Nanobody design against a putative minor capsid protein from Macrococcus canis

This site on the putative minor capsid protein of Macrococcus canis posed a problem of mixed chemistry. Hydrophobic side chains lay beside glutamates, lysines and exposed backbone, so a binder had to cover greasy surface without stranding polar groups away from water.

Target sequence: MTQLPLSFLIHEMEYHEFYGSDSWDTDLYRDPVTVKNIRFDETTVYSKDLTERKIVANGVVFVDGFHSTPILDYKEESKVYINGKKYIIVKVIPCYQPQSNTIHHYELEVV

Starting nanobody: EVQLVESGGGVVQPGGSLRLSCVASRIIFGYSYMAWYRQTPGNQRDWLATIYGGDITVYADSVKGRFTVSRDNAKNTVYLQMNSLRPEDTALYYCRDTRFDYWGQGTLVTVSS

All structures and binding outcomes described here were computed, and none was measured. Residues are numbered sequentially along each chain, without an antibody numbering scheme.

In the starting model, nanobody Tyr33 and Tyr52 hydrogen-bonded to the backbone of target Tyr96, Trp47 rested on target Pro98 and Gln99, and Ile27 and Phe100 lay against target Lys48. Each design changed the best nanobody so far, called the reference, and only a predicted gain was carried forward.

1. Phenylalanine in place of Arg26 and valine in place of Ile27 in CDR1, with isoleucine in place of Thr50 and proline in place of Tyr52 in CDR2, gave a large predicted loss. No reliable pose emerged. Tyr52 had touched target Cys95, His104 and His105 besides bonding to Tyr96. Proline lacks both the aromatic ring and the hydroxyl, making it a plausible but unproven cause.

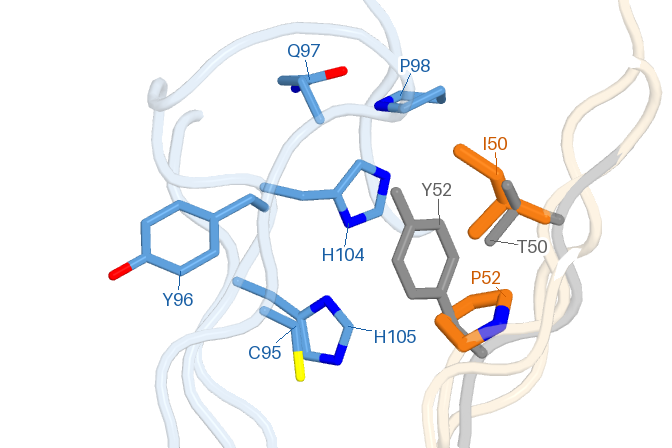
Proline in place of Tyr52 and isoleucine in place of Thr50, laid onto the earlier pose, with old side chains gray, new ones orange, and target residues including Tyr96, Pro98 and His104 blue. Here and below, any dashes link polar atoms that lie close in one sampled model; the discussion ignores those that don't recur across predictions.

2. With phenylalanine in place of Arg26, isoleucine in place of Gly53, alanine in place of Gly54 and glutamine in place of Thr98, the modelled interface improved. The CDR2 glycines had hardly reached the target. Now Ile53 nestled among target Leu4, Phe8, Phe62 and His105, and Ala54 met target Pro5 and Phe8. Phe26 covered target Lys48, Leu50 and Arg53, while CDR3 position 98 still had no steady partner. The pose shifted, and nanobody Arg99 traded a like-charged neighbour, target Lys91, for a salt bridge to target Glu107. Hydrophobic burial and charge pairing probably both helped. All four changes entered the reference.

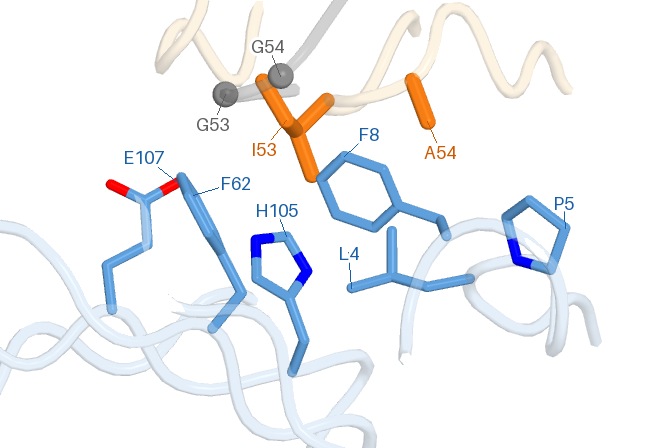
Isoleucine in place of Gly53 and alanine in place of Gly54, with target Leu4, Pro5, Phe8 and Phe62.

3. Tyrosine in place of Phe26, threonine in place of Ile53 and asparagine in place of Ala54 were predicted to impair binding severely. The nanobody could not be placed with confidence. All three added polarity, which presumably suited the hydrocarbon surface around target Phe8 and Phe62 poorly.

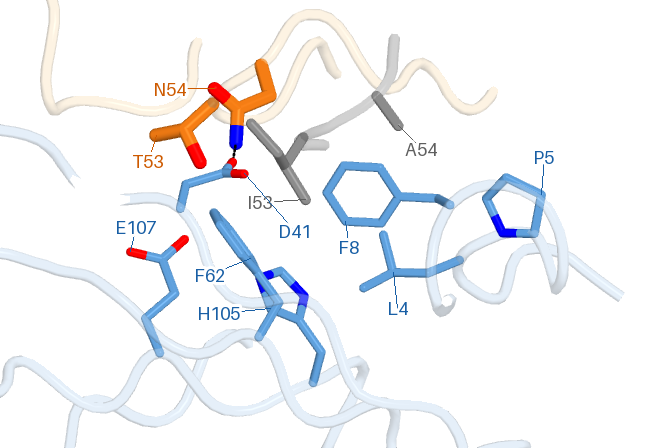
Threonine in place of Ile53 and asparagine in place of Ala54, with target Pro5, Phe8 and Phe62.

4. Glutamate in place of Ile56 in CDR2 and asparagine in place of Arg99 in CDR3 produced a predicted loss. Position 56 kept target Thr2 but exchanged Pro5 for Gln3. The short, neutral Asn99 only grazed target Ile93 and could not keep the salt bridge to target Glu107, a likely cost.

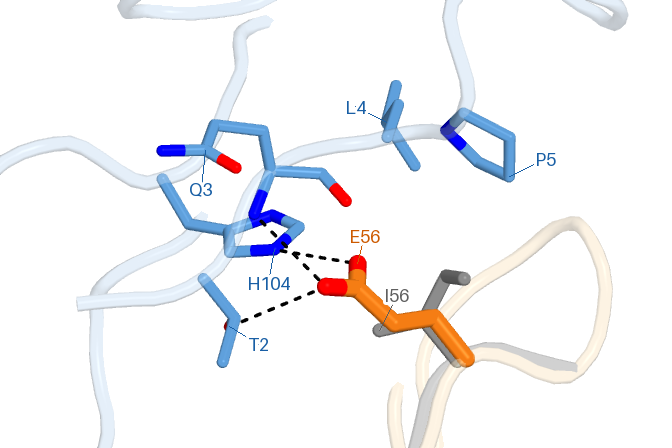
Glutamate in place of Ile56, with target Thr2, Gln3 and Pro5.

5. A design with tyrosine in place of Phe26, arginine in place of Thr50 and arginine in place of Tyr102 was expected to be a much weaker binder. Arg50 gained hydrogen bonds to the target backbone at Tyr96 and Gln97, and Arg102 in CDR3 leaned on target Lys48. Tyr26, however, merely brushed target Leu50, and nanobody Tyr33 and Tyr52 lost their packing against target Tyr96. The new bonds may not have repaid the lost packing and the cost of burying charge.

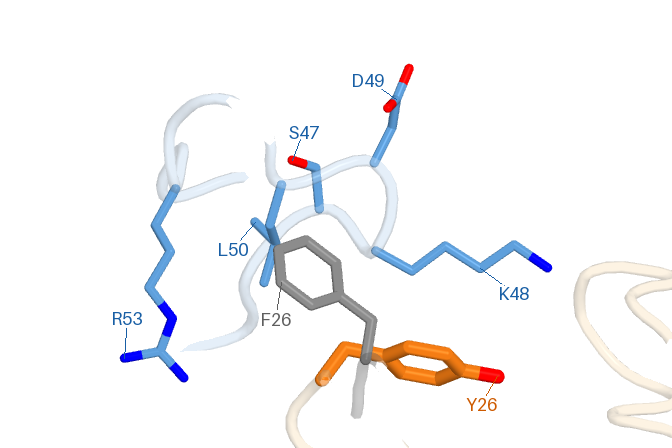
Tyrosine in place of Phe26, with target Lys48, Leu50 and Arg53.

6. With arginine in place of Phe26, leucine in place of Tyr31, phenylalanine in place of Ile53 and glutamate in place of Val58, the modelled interface deteriorated sharply. CDR1 position 31 let go of target Thr43, Val60 and Phe62. Phe53 kept target Phe8 and Phe62 but lost Leu4 and His105. Although Glu58 in CDR2 hydrogen-bonded to target Thr2, the pose moved, perhaps to accommodate the larger ring, and Tyr52 lost its bond to the target backbone.

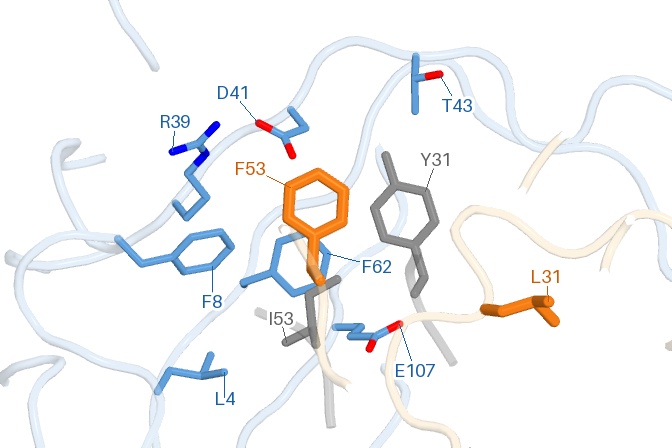
Phenylalanine in place of Ile53 and leucine in place of Tyr31, with target Phe8, Asp41, Thr43 and Phe62.

7. Leucine in place of Phe26, glutamine in place of Tyr52 and glutamine in place of Tyr102 brought a large predicted loss. In a shifted pose, neither Leu26 nor Gln102 held a steady contact. Gln52 hydrogen-bonded to target His104 instead of the Tyr96 backbone, suggesting that a bond elsewhere could not stand in for the tyrosine's particular fit.

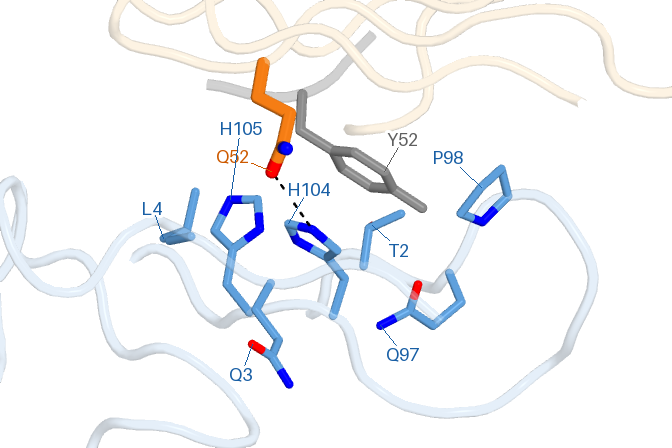
Glutamine in place of Tyr52, with target Leu4, His104 and His105.

8. Methionine in place of Phe26, phenylalanine in place of Tyr33 and leucine in place of Ile53 were predicted to impair binding greatly. The model gave no dependable pose. Phe33, in CDR1, lacked the hydroxyl that probably bonded to target Tyr96, and leucine, branching further out than isoleucine, may have fitted the target's Phe8 and Phe62 patch less well.

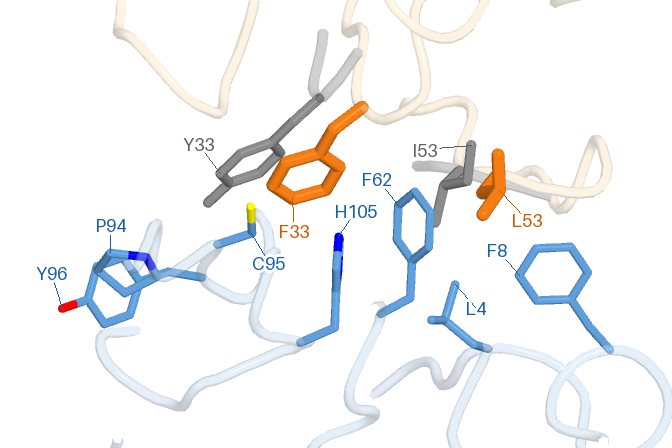
Leucine in place of Ile53 and phenylalanine in place of Tyr33, with target Phe8, Phe62, Cys95 and Tyr96.

9. Arginine in place of Tyr31, tyrosine in place of Ser32 and valine in place of Ile56 yielded a predicted gain. Arg31 still lay across target Val60 and Phe62 and added salt bridges to target Glu107 and Glu109. A long aliphatic stem with a positive tip seemed well matched to this border between greasy and acidic surface. Neighbouring position 32 had no steady contact before or after, and position 56 moved from target Thr2 and Pro5 to Leu4. The three changes, untested separately, joined the reference.

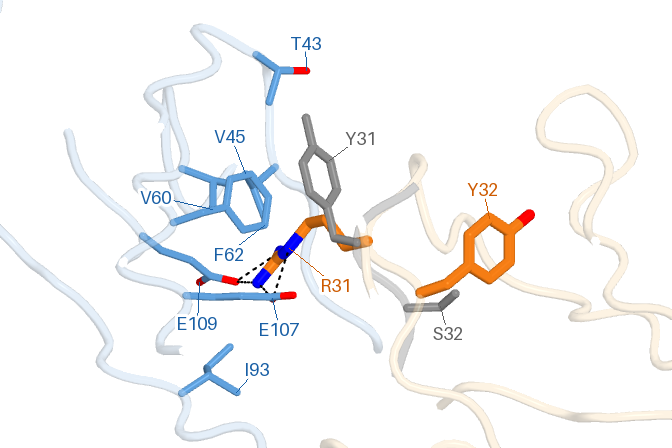
Arginine in place of Tyr31 and tyrosine in place of Ser32, with target Val60, Phe62, Glu107 and Glu109.

10. With leucine in place of Phe29 in CDR1 and glutamine in place of Arg99, the nanobody was expected to be a weaker binder. Position 29 lost target Thr43. The glutamine kept target Ile93 but gave up the salt bridge to target Glu107. A new bridge from nanobody Asp97 to target Lys48 apparently did not compensate.

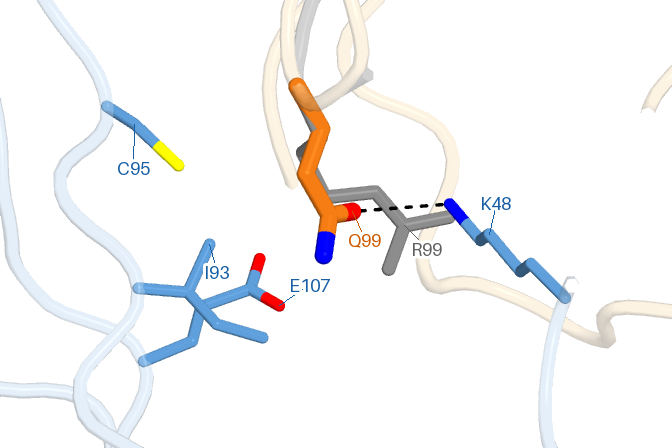
Glutamine in place of Arg99, with target Lys48, Ile93 and Glu107.

11. Leucine in place of Ile53 and isoleucine in place of Val58, both in CDR2, led to a large predicted loss. No trustworthy pose remained. Ile53 had sat on the target's Phe8 and Phe62 patch, and Val58 against target Thr2 and Pro98. Both changes preserved hydrophobicity, so shape probably mattered at one or both positions.

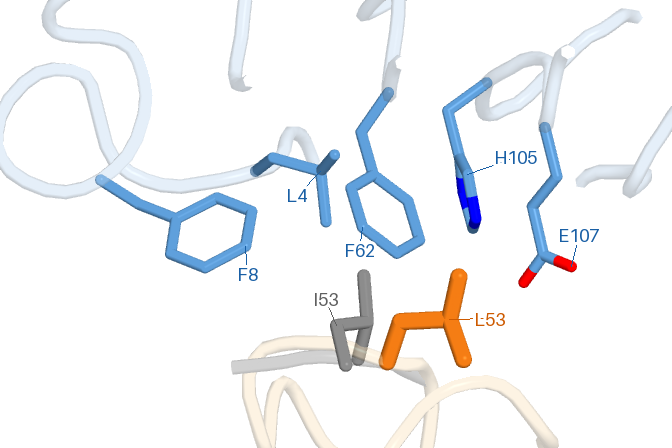
Leucine in place of Ile53, laid onto the earlier pose, with target Leu4, Phe8 and Phe62.

12. Serine in place of Tyr52, glutamate in place of Ala54 and tryptophan in place of Phe100 were predicted to impair binding severely. With the pose uncertain, only the old contacts offered clues. Serine was probably too short to reach target Tyr96, glutamate would bring charge against target Pro5 and Phe8, and tryptophan would enlarge CDR3 beside target Lys48.

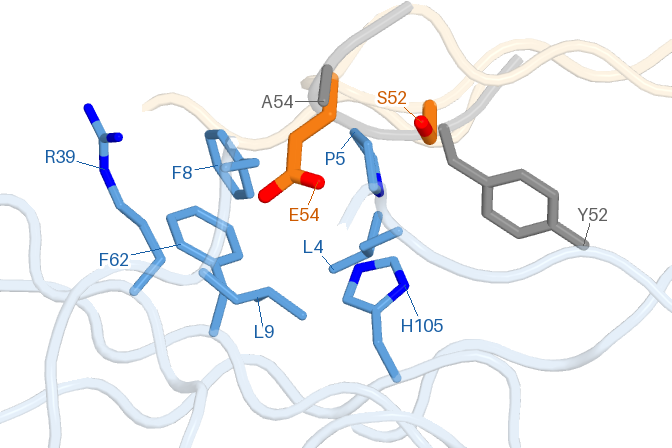
Serine in place of Tyr52 and glutamate in place of Ala54, laid onto the earlier pose, with target Pro5, Phe8 and His105.

13. With isoleucine in place of Phe29 and valine in place of Tyr33, the modelled interface deteriorated. Position 29 parted from target Thr43, and Val33 kept target Cys95 but lost the bond to Tyr96. Nanobody Arg31 also lost both salt bridges, suggesting that its CDR1 neighbours helped to position it.

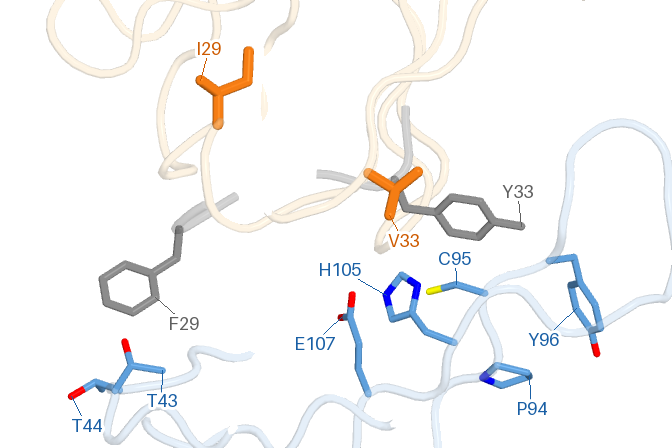
Valine in place of Tyr33 and isoleucine in place of Phe29, with target Thr43, Cys95 and Tyr96.

14. Threonine in place of Ile28 and tyrosine in place of Phe29, both in CDR1, were predicted to improve binding. Tyr29 kept a ring against target Thr43. Thr28 skimmed target Thr44, Val45 and Tyr46, whereas isoleucine had made no steady contact, and Ile53 lost touch with target His105. These small differences did not explain the gain. Both changes passed into the reference.

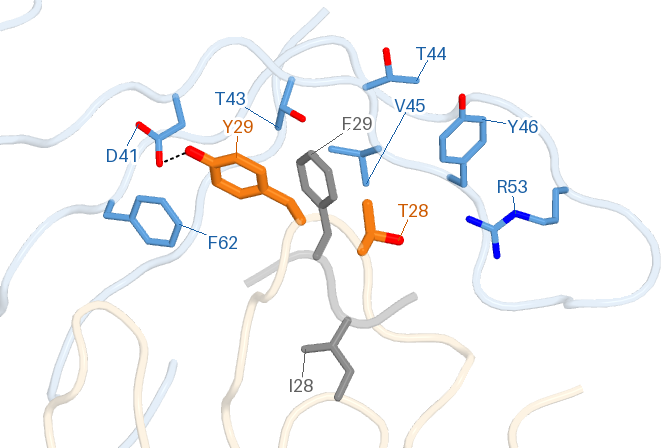
Tyrosine in place of Phe29 and threonine in place of Ile28, with target Thr43, Thr44, Val45 and Tyr46.

15. Arginine in place of both Phe26 and Gly30, phenylalanine in place of Tyr33 and aspartate in place of Val58 gave a large predicted loss. In CDR1, position 26 was peripheral before and after, and position 30 had no steady partner. Asp58 lost target Pro98. Probably more seriously, neither Phe33 nor the unchanged Tyr52 bonded to the backbone of target Tyr96.

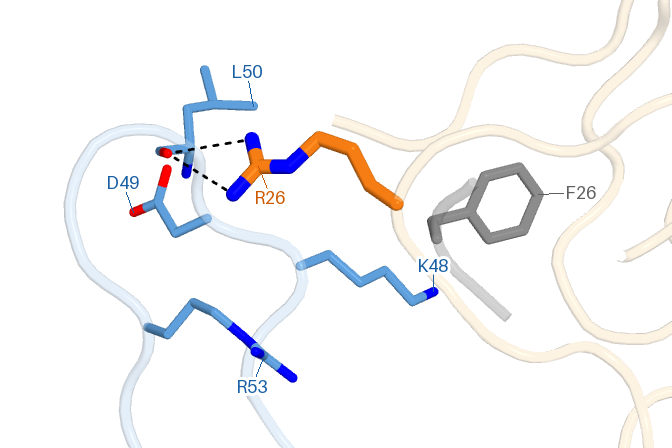
Arginine in place of Phe26, with target Lys48, Asp49, Leu50 and Arg53.

16. Leucine in place of Tyr33 and phenylalanine in place of Tyr102 were expected to make a weaker binder. Leu33 retained target Cys95 without the bond to Tyr96, and Phe102 lost the hydrogen bond that the reference's tyrosine made to target Lys48. Either missing hydroxyl could have been responsible.

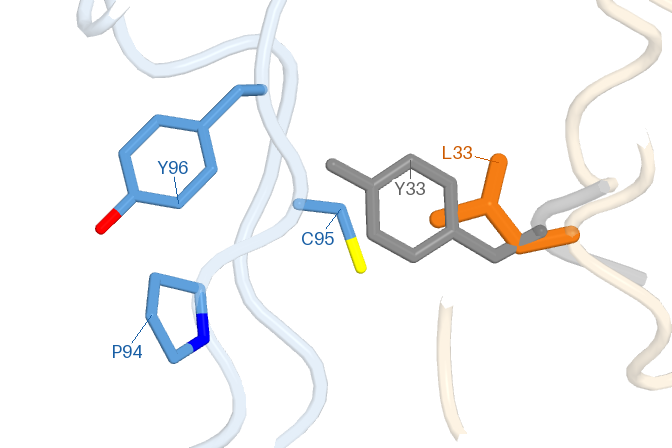
Leucine in place of Tyr33, with target Pro94, Cys95 and Tyr96.

17. Tryptophan in place of Thr28, alanine in place of Tyr52 and lysine in place of Ala54 were predicted to impair binding greatly. No convincing pose was found. Losing the tyrosine's contacts with target Tyr96, His104 and His105 was a likely cause, as was a long, charged side chain beside target Pro5 and Phe8.

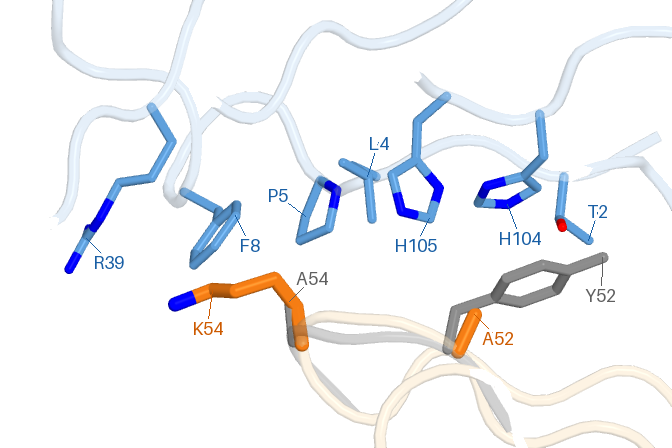
Alanine in place of Tyr52 and lysine in place of Ala54, laid onto the earlier pose, with target Pro5, Phe8, His104 and His105.

Design 14 was the best overall, with a confidently modelled interface, and was expected to be a much stronger binder than the start. Its new residues were Phe26, Thr28, Tyr29, Arg31, Tyr32, Ile53, Ala54, Val56 and Gln98.

Final nanobody: EVQLVESGGGVVQPGGSLRLSCVASFITYGRYYMAWYRQTPGNQRDWLATIYIADVTVYADSVKGRFTVSRDNAKNTVYLQMNSLRPEDTALYYCRDQRFDYWGQGTLVTVSS

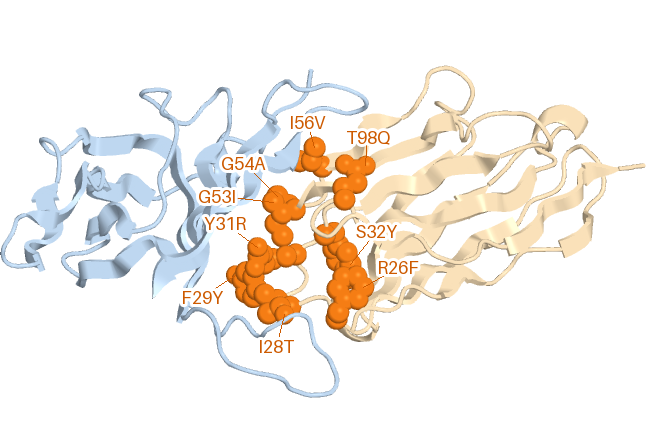
The final complex, with the target pale blue, the nanobody pale orange, and side chains that differ from the start as orange spheres.

Because changes always came in groups, the preferences at single positions remain inferences. The predictions favored tyrosines at nanobody positions 33 and 52, both bonding to the backbone of target Tyr96, and every design that replaced either fared worse. Over the target's Leu4, Pro5, Phe8 and Phe62 patch they favored isoleucine at 53 and a small alanine at 54, with Val56, Val58 and framework Trp47 extending the nanobody's hydrophobic footprint. They also favored arginine at 31, paired with target Glu107 and Glu109, arginine at 99, sharing Glu107, and an aromatic ring at 29 against target Thr43. Nanobody Phe100 and Tyr102 engaged target Lys48, while the case for Phe26 was less clear, since its contacts had faded by the end.

The predictions disfavored polar or charged side chains at 53 and 54, leucine or phenylalanine at 53, acids at 56 and 58, and neutral amides at 99. New hydrogen bonds elsewhere did not rescue designs that disturbed these central contacts.